# Fitting a nanobody to the charged helices of FliT

How does a binder grip a helical surface where acidic and basic side chains lie beside hydrophobic ones? It must cover the greasy parts without stripping water from charges it cannot pair. The target here is the flagellar protein FliT from Clostridium, and the binder is a 112-residue nanobody.

Target sequence: MNELRESLVKFNKLTLKIINNIKEGNIDSIDSLMDDRQEIINLIESIDYSKEEFIEICTELKIIENNNELEKMIKNKKEELRNEIGELKVTRKANSGYNHRNSNGLIFSKKI

Starting nanobody: EVQLVESGGGLVQAGGSLRLSCVASGIDIETYTMAWYRQPPGNERDWVATIFRSLIRYADSVKGRFTVSRDNAKNTLYLQMNSLEPEDTATYYCWDRDDRIWGQGTLVTVSS

The two are predicted to dock like this:
């Protein structure tokens, strides 16, 4: 019945899935999972809800804490890749195989 | 095993209508994030619409002409396409976004 709650549960599951993929070294799926998170946010925009209801659910599910952990992990992964690219320039190794994206920004700054 | 089977494609005159069906097995489409995509000949797949529970989003190019609906008892997703234009010619795909499972597609050809 509560579509806002169900949508936020799904958003949080996607966040935890991305965190787990980063810990396991599965980098290839991160961009698509971030797009999935954004689609949930886009769907939520059609729901009429109060700021208080949104904050209550986010607090109960620890959504902000999980999102902060994800942002920290992405920042650390970006620094790791920059260091690898610097080392490849020195060692005459081929270009890095990673494609880096910055299109999935901070979702909660728009809603909180 | 998740399976998605699209049907209802065919040849139609510009201005006409078609209804596509996507029968799902292995998932409950009411609780999954489902989508319609289309692939025009020689082009990449384009997003058409997303549905989760009662929340629906449409691409601007189809808004007002296309309608997504669902019959939960039949586990079937529909795409009602009205006011068809030659630019709507494409293979239409049902997509289980959560499992990243595509159907095999159904071809829609709109003649001028």
């Amino acid at each position: 019945m509560n579509e806002l709650r169900e949508s936020l549960v799904k958003f949080n599951k996607l966040t935890l899935k991305i965190i787990n993929n980063i810990k396991e070294g599965n980098i290839d799926s991160i961009d698509s999972l971030m797009d999935d998170r954004q689609e949930i946010i886009n769907l939520i925009e059609s729901i009429d809800y109060s700021k208080e209801e949104f904050i209550e659910i986010c607090t109960e599910l620890k959504i902000i804490e999980n999102n902060n952990e994800l942002e920290k992990m992405i920042k650390n992964k970006k620094e790791e890749l920059r260091n690898e690219i610097g080392e490849l320039k020195v060692t005459r190794k081929a270009n890095s195989g990673y494609n880096h994206r910055n299109s999935n920004g901070l979702i909660f700054s728009k809603k909180i | 095993e998740v399976q998605l089977v699209e049907s209802g494609g065919g040849l139609v005159q510009a201005g006409g209508s078609l209804r596509l069906s996507c029968v799902a097995s292995g998932i409950d489409i009411e609780t999954y994030t489902m989508a319609w995509y289309r692939q025009p000949p020689g082009n990449e797949r384009d997003w058409v619409a997303t549905i989760f529970r009662s929340l629906i989003r449409y691409a601007d190019s189809v808004k007002g002409r296309f309608t997504v609906s669902r019959d939960n008892a039949k586990n079937t997703l529909y795409l009602q396409m009205n006011s068809l234009e030659p630019e709507d010619t494409a293979t239409y795909y049902c997509w289980d976004r959560d499992d990243r499972i595509w159907g095999q597609g159904t071809l829609v050809t709109v003649s001028s």

Every structure and binding outcome below is computed, not measured. Numbering is sequential along each chain, not an antibody scheme. All mutations are in the nanobody, and each candidate is compared with the parent sequence, the best design so far.

## 1. p.Leu55Arg

Q: Leu55 in CDR2 rests against FliT's Glu3, Leu43 and Ile47. What does arginine do here?

A: Predicted affinity falls sharply, so the parent sequence stays. No reliable binding pose emerges; the lost hydrophobic contact may matter in this background.

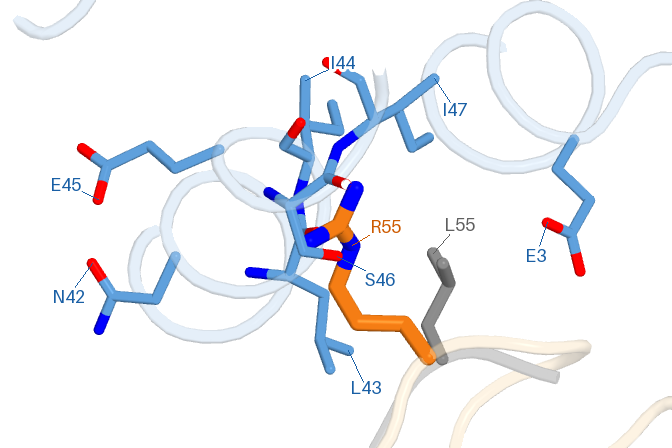
p.Leu55Arg overlaid on the parent pose near FliT's Glu3, Leu43 and Ile47, with the old side chain gray, the new orange and target residues blue. Only one of the repeated predictions is pictured each time, with dashes for its possible hydrogen bonds; the text follows the consensus of the predictions, so the two can differ.

## 2. p.Arg97Leu

Q: Arg97 in CDR3 forms a salt bridge with FliT's Asp36 and touches its Glu39. How does leucine compare?

A: It is expected to reduce affinity greatly. The pose becomes uncertain, plausibly because a charge pair is gone.

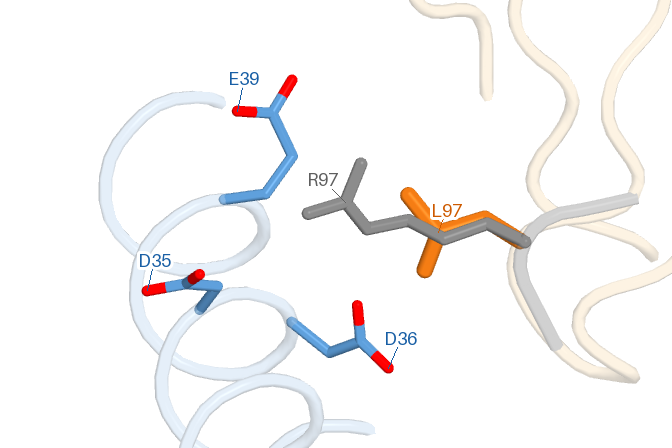
p.Arg97Leu overlaid on the parent pose near FliT's Asp36 and Glu39.

## 3. p.Tyr32Arg + p.Phe52Trp + p.Leu55Ala

Q: Tyr32 in CDR1 grazes FliT's Lys10, while Phe52 in CDR2 covers FliT's Glu6, Ser7 and Lys10. What if both change and Leu55 shrinks?

A: Predicted affinity decreases. Trp52 adds contact with FliT's Leu43 and a hydrogen bond to its Ser7. However, Ala55 misses FliT's Ile47, and the binder's Thr33 loses its hydrogen bond to FliT's Lys10. The losses may outweigh the gains.

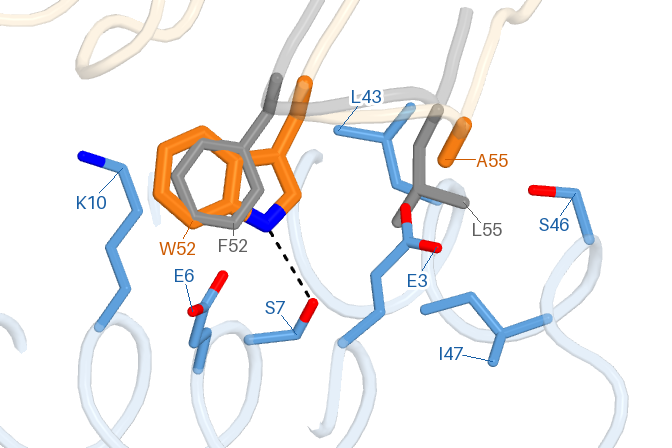
p.Phe52Trp + p.Leu55Ala beside FliT's Ser7, Lys10, Leu43 and Ile47.

## 4. p.Tyr32Trp + p.Leu55Lys + p.Arg57Phe

Q: Arg57 in CDR2 pairs with FliT's Glu39 and lies along its Asn42 and Leu43. Suppose the positive charge moves to position 55 while Tyr32 grows?

A: This is expected to be a weaker binder. Its placement is unclear, but phenylalanine cannot keep the salt bridge, which may contribute.

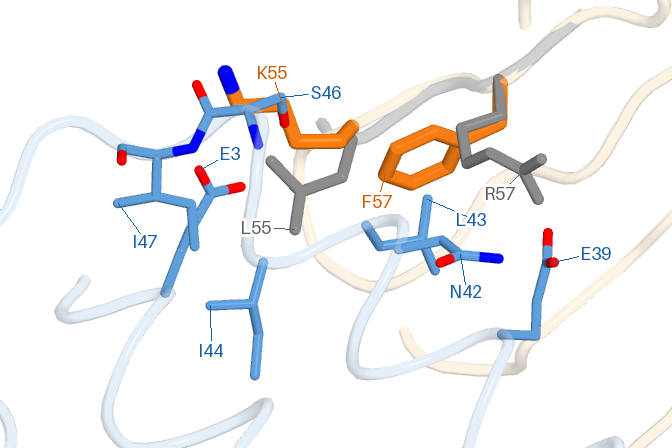
p.Leu55Lys + p.Arg57Phe overlaid on the parent pose near FliT's Glu39 and Leu43.

## 5. p.Leu55Phe + p.Arg57Phe + p.Arg100Thr

Q: Arg100 in CDR3 hydrogen-bonds to FliT's Ser32 and pairs with its Asp36. What follows from threonine here, plus two new rings in CDR2?

A: Predicted affinity falls steeply, with no dependable pose. Removing two arginines from an acidic face is a likely cause.

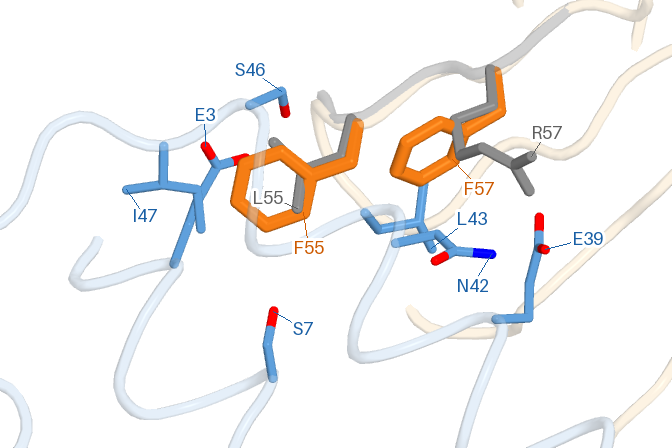
p.Leu55Phe + p.Arg57Phe overlaid on the parent pose near FliT's Glu39, Leu43 and Ile47.

## 6. p.Tyr32Phe + p.Ser54Gly + p.Leu55Ile

Q: Ser54 in CDR2 hydrogen-bonds to FliT's Glu3. What if Ser54 and Tyr32 lose their hydroxyls and Leu55 changes its branching?

A: A much weaker binder is expected. Its contacts are unresolved, though glycine beside a beta-branched residue might reshape the loop.

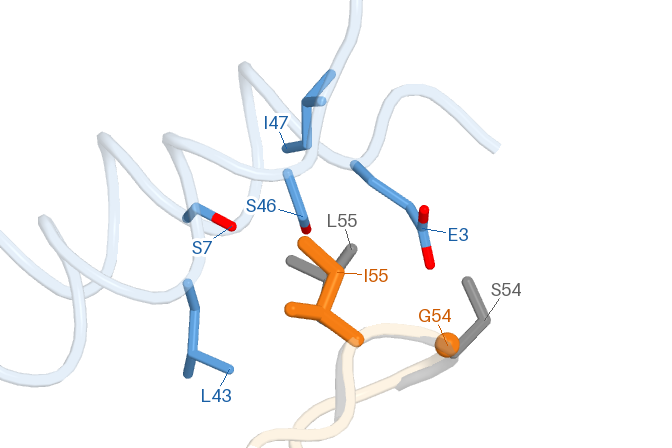
p.Ser54Gly + p.Leu55Ile overlaid on the parent pose near FliT's Glu3 and Leu43.

## 7. p.Phe52Trp + p.Arg53Gly + p.Ile56Leu

Q: Arg53 forms a salt bridge with FliT's Glu6, and Ile56 brushes FliT's Leu43. How does changing both, along with Phe52, play out?

A: Predicted affinity decreases greatly. The nanobody has no clear placement, perhaps because glycine removes a charge pair and loosens CDR2.

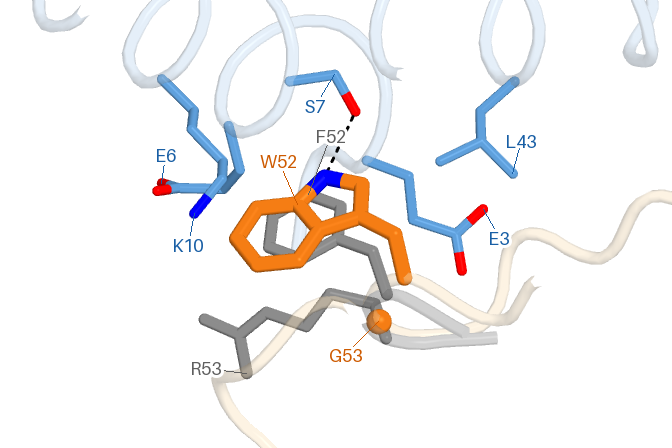
p.Phe52Trp + p.Arg53Gly beside FliT's Glu6, Ser7 and Lys10.

## 8. p.Thr33Val + p.Ser54Gly + p.Arg97Met

Q: Thr33, Ser54 and Arg97 make polar contacts with FliT's Lys10, Glu3 and Asp36, respectively. What happens without their polar groups?

A: The mutations are expected to reduce affinity severely. No convincing pose remains, possibly because all three loops give up interactions together.

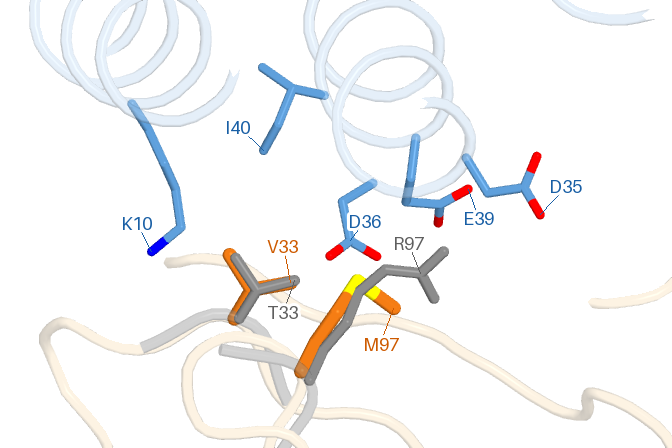
p.Thr33Val + p.Arg97Met overlaid on the parent pose near FliT's Lys10 and Asp36.

## 9. p.Phe52Ile

Q: Phe52 spreads over FliT's Glu6, Ser7 and Lys10. How does a smaller hydrophobic side chain fare?

A: Predicted affinity falls a long way, and the pose is in doubt. A flat ring probably covers this stretch of helix better than a branched chain.

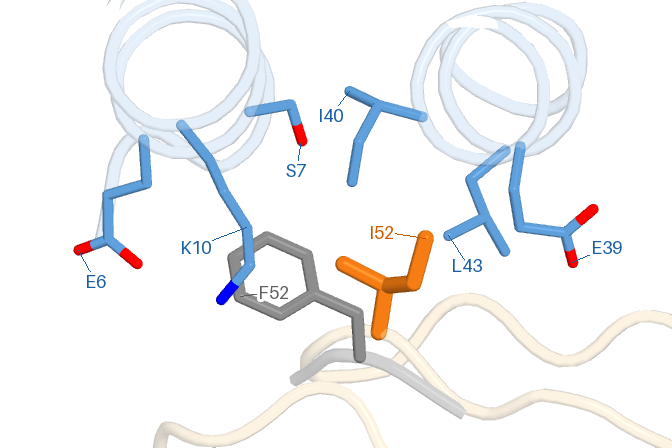
p.Phe52Ile overlaid on the parent pose near FliT's Glu6, Ser7 and Lys10.

## 10. p.Thr50Asp

Q: Thr50 in CDR2 hydrogen-bonds to FliT's Glu39. What is the effect of aspartate?

A: It is expected to make a far weaker binder. The contacts cannot be trusted, but repulsion between neighboring carboxylates is a reasonable explanation.

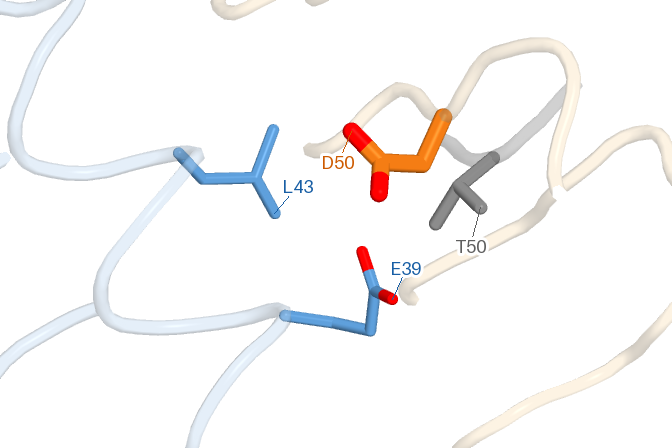
p.Thr50Asp beside FliT's Glu39 and Leu43.

## 11. p.Tyr32Asn + p.Thr33Val + p.Arg97Met

Q: Tyr32 and Thr33 sit by FliT's Lys10, and Arg97 by its Asp36. What if these change while Ser54 stays?

A: Predicted affinity decreases sharply, without a settled pose. The polar losses shared with candidate 8 may be responsible.

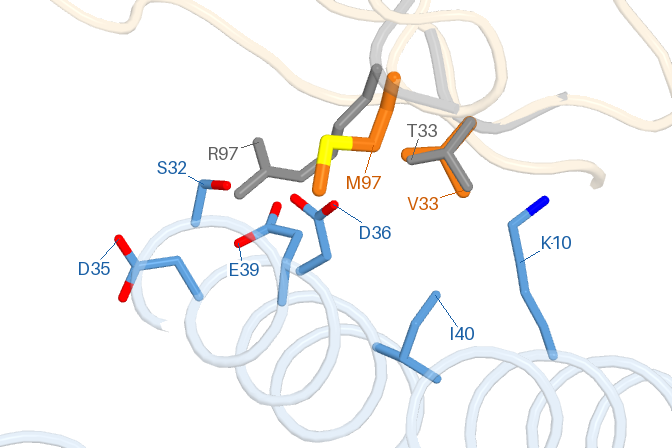
p.Thr33Val + p.Arg97Met overlaid on the parent pose near FliT's Lys10, Asp36 and Ile40.

## 12. p.Arg100Ile

Q: Arg100 holds FliT's Ser32 and Asp36. What does isoleucine change?

A: It is expected to reduce affinity greatly. The binding geometry is unresolved, probably because this side chain supplies neither hydrogen bonds nor charge.

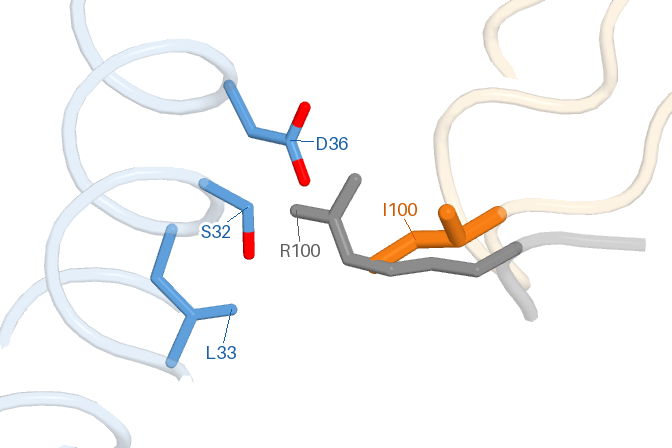
p.Arg100Ile beside FliT's Ser32, Leu33 and Asp36.

## 13. p.Leu55Lys

Q: Leu55 touches FliT's acidic Glu3 as well as its Leu43 and Ile47. How does lysine alone do?

A: Predicted affinity falls steeply, leaving no credible pose. As in candidate 1, a positive charge alone seems unable to replace leucine's contacts.

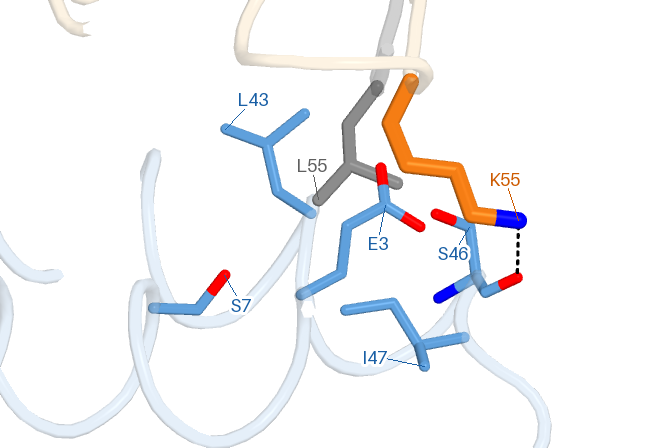
p.Leu55Lys beside FliT's Glu3, Leu43 and Ile47.

## 14. p.Phe52Glu + p.Leu55Phe + p.Asp98Ser

Q: Asp98 in CDR3 pairs with FliT's Lys10, which Phe52 also touches. Suppose the acid moves to position 52 and the ring to 55?

A: This is expected to be a much weaker binder. Its pose is uncertain; Glu52 might repel FliT's Glu6, compounding the lost salt bridge.

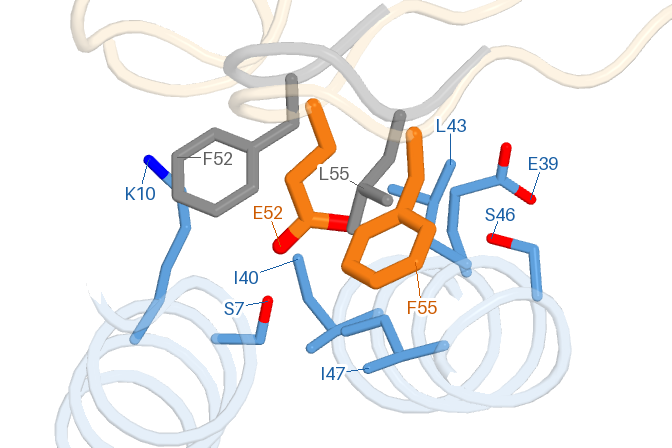
p.Phe52Glu + p.Leu55Phe overlaid on the parent pose near FliT's Lys10 and Leu43.

## 15. p.Asp28Thr + p.Tyr32Asn + p.Arg97Leu

Q: Asp28 in CDR1 makes no lasting target contact, and Tyr32 only skims FliT's Lys10. What if both change alongside p.Arg97Leu?

A: Predicted affinity decreases greatly, with no reliable placement. The CDR1 mutations apparently do not offset losing Arg97.

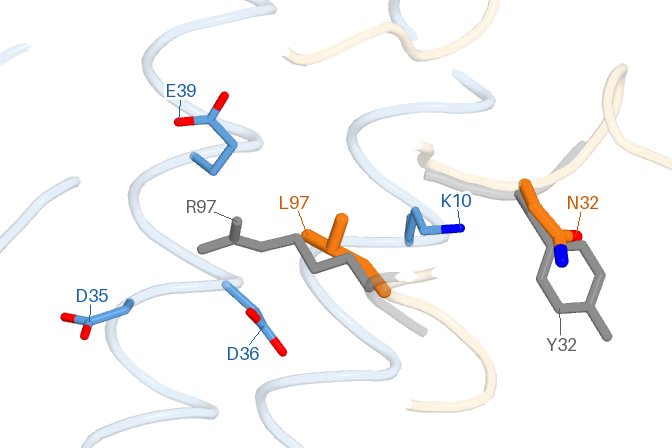
p.Tyr32Asn + p.Arg97Leu overlaid on the parent pose near FliT's Lys10 and Asp36.

## 16. p.Asp28Thr + p.Leu55Arg + p.Arg97Leu

Q: Leu55 meets FliT's Glu3, Leu43 and Ile47, and Arg97 its Asp36 and Glu39. What if these two swap identities while Asp28 becomes threonine?

A: Predicted affinity rises sharply, and this becomes the parent sequence. Arg55 forms a salt bridge with FliT's Glu3, hydrogen-bonds to its Ser46 backbone and touches its Ile47. Leu97 lies against FliT's Asp36, Glu39 and Ile40. The binder's framework Trp47 gains contact with FliT's Glu39, while its own Ser54 loses the hydrogen bonds to FliT's Glu3.

Both interface mutations are unfavorable alone, so the combination may let the nanobody settle differently. Thr28 makes no stable contact, leaving its role unexplained, and no single mutation earns the credit.

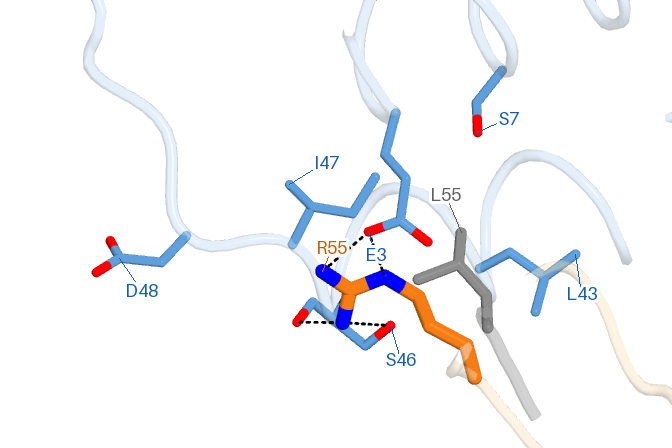
p.Leu55Arg beside FliT's Glu3, Ser46 and Ile47.

## 17. p.Phe52Trp + p.Arg53Gly + p.Arg100Lys

Q: Phe52 now covers FliT's Glu6 and Lys10, while Arg53 and Arg100 pair with its Glu6 and Asp36. How does replacing all three turn out?

A: A far weaker binder is expected, with no clear pose. The CDR2 mutations shared with candidate 7 are suspects, though lysine's shorter reach could contribute.

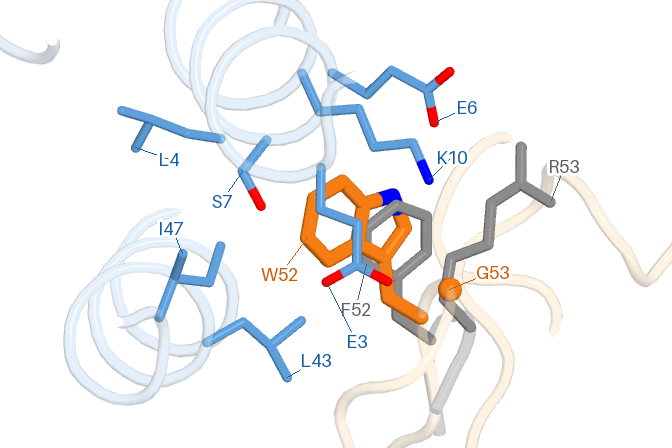
p.Phe52Trp + p.Arg53Gly beside FliT's Glu3, Glu6 and Lys10.

## 18. p.Thr33Ile

Q: In the current parent sequence, Thr33 only grazes FliT's Lys10, Ile40 and Leu43. What does isoleucine do?

A: Predicted affinity increases, and the mutation is kept. Ile33 sits firmly against those residues, probably filling a hydrophobic gap. The binder's Thr31 gains a backbone hydrogen bond to FliT's Lys10, and the binder's Thr50 reaches FliT's Leu43.

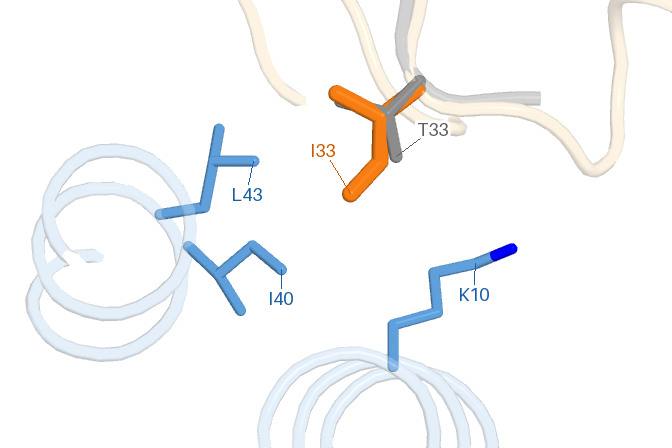
p.Thr33Ile beside FliT's Lys10, Ile40 and Leu43.

## What FliT wants from a binder

The best design carries p.Asp28Thr + p.Thr33Ile + p.Leu55Arg + p.Arg97Leu and is expected to be a much stronger binder than the start.

Final nanobody: EVQLVESGGGLVQAGGSLRLSCVASGITIETYIMAWYRQPPGNERDWVATIFRSRIRYADSVKGRFTVSRDNAKNTLYLQMNSLEPEDTATYYCWDLDDRIWGQGTLVTVSS

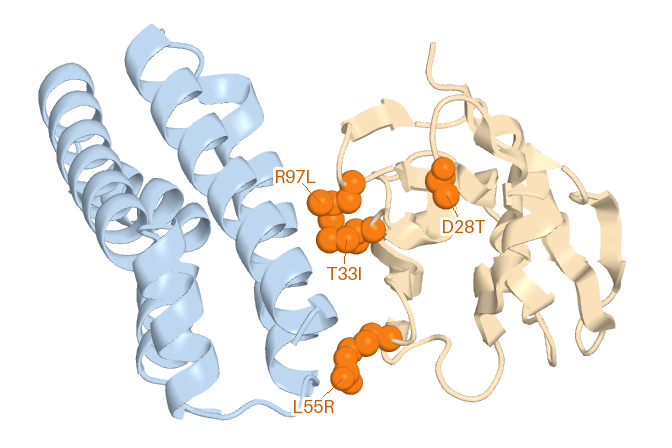
The final complex, with FliT pale blue, the nanobody pale orange and side chains that differ from the start as orange spheres.

The predictions favor matched charges: binder arginines at 53, 55, 57 and 100 facing FliT's Glu6, Glu3, Glu39 and Asp36, respectively, and the binder's Asp98 facing FliT's Lys10. Among these, they favor hydrophobic binder side chains at 33 and 97, phenylalanine at 52, and a neutral hydrogen-bonding threonine at 50.

They disfavor an acid at binder position 50, isoleucine at 52 or 100, and the tested combinations that remove Arg53, Arg57 or Asp98. Arg55 and Leu97 are favored only together, in designs that also carry Thr28, so the predictions argue for keeping that set intact.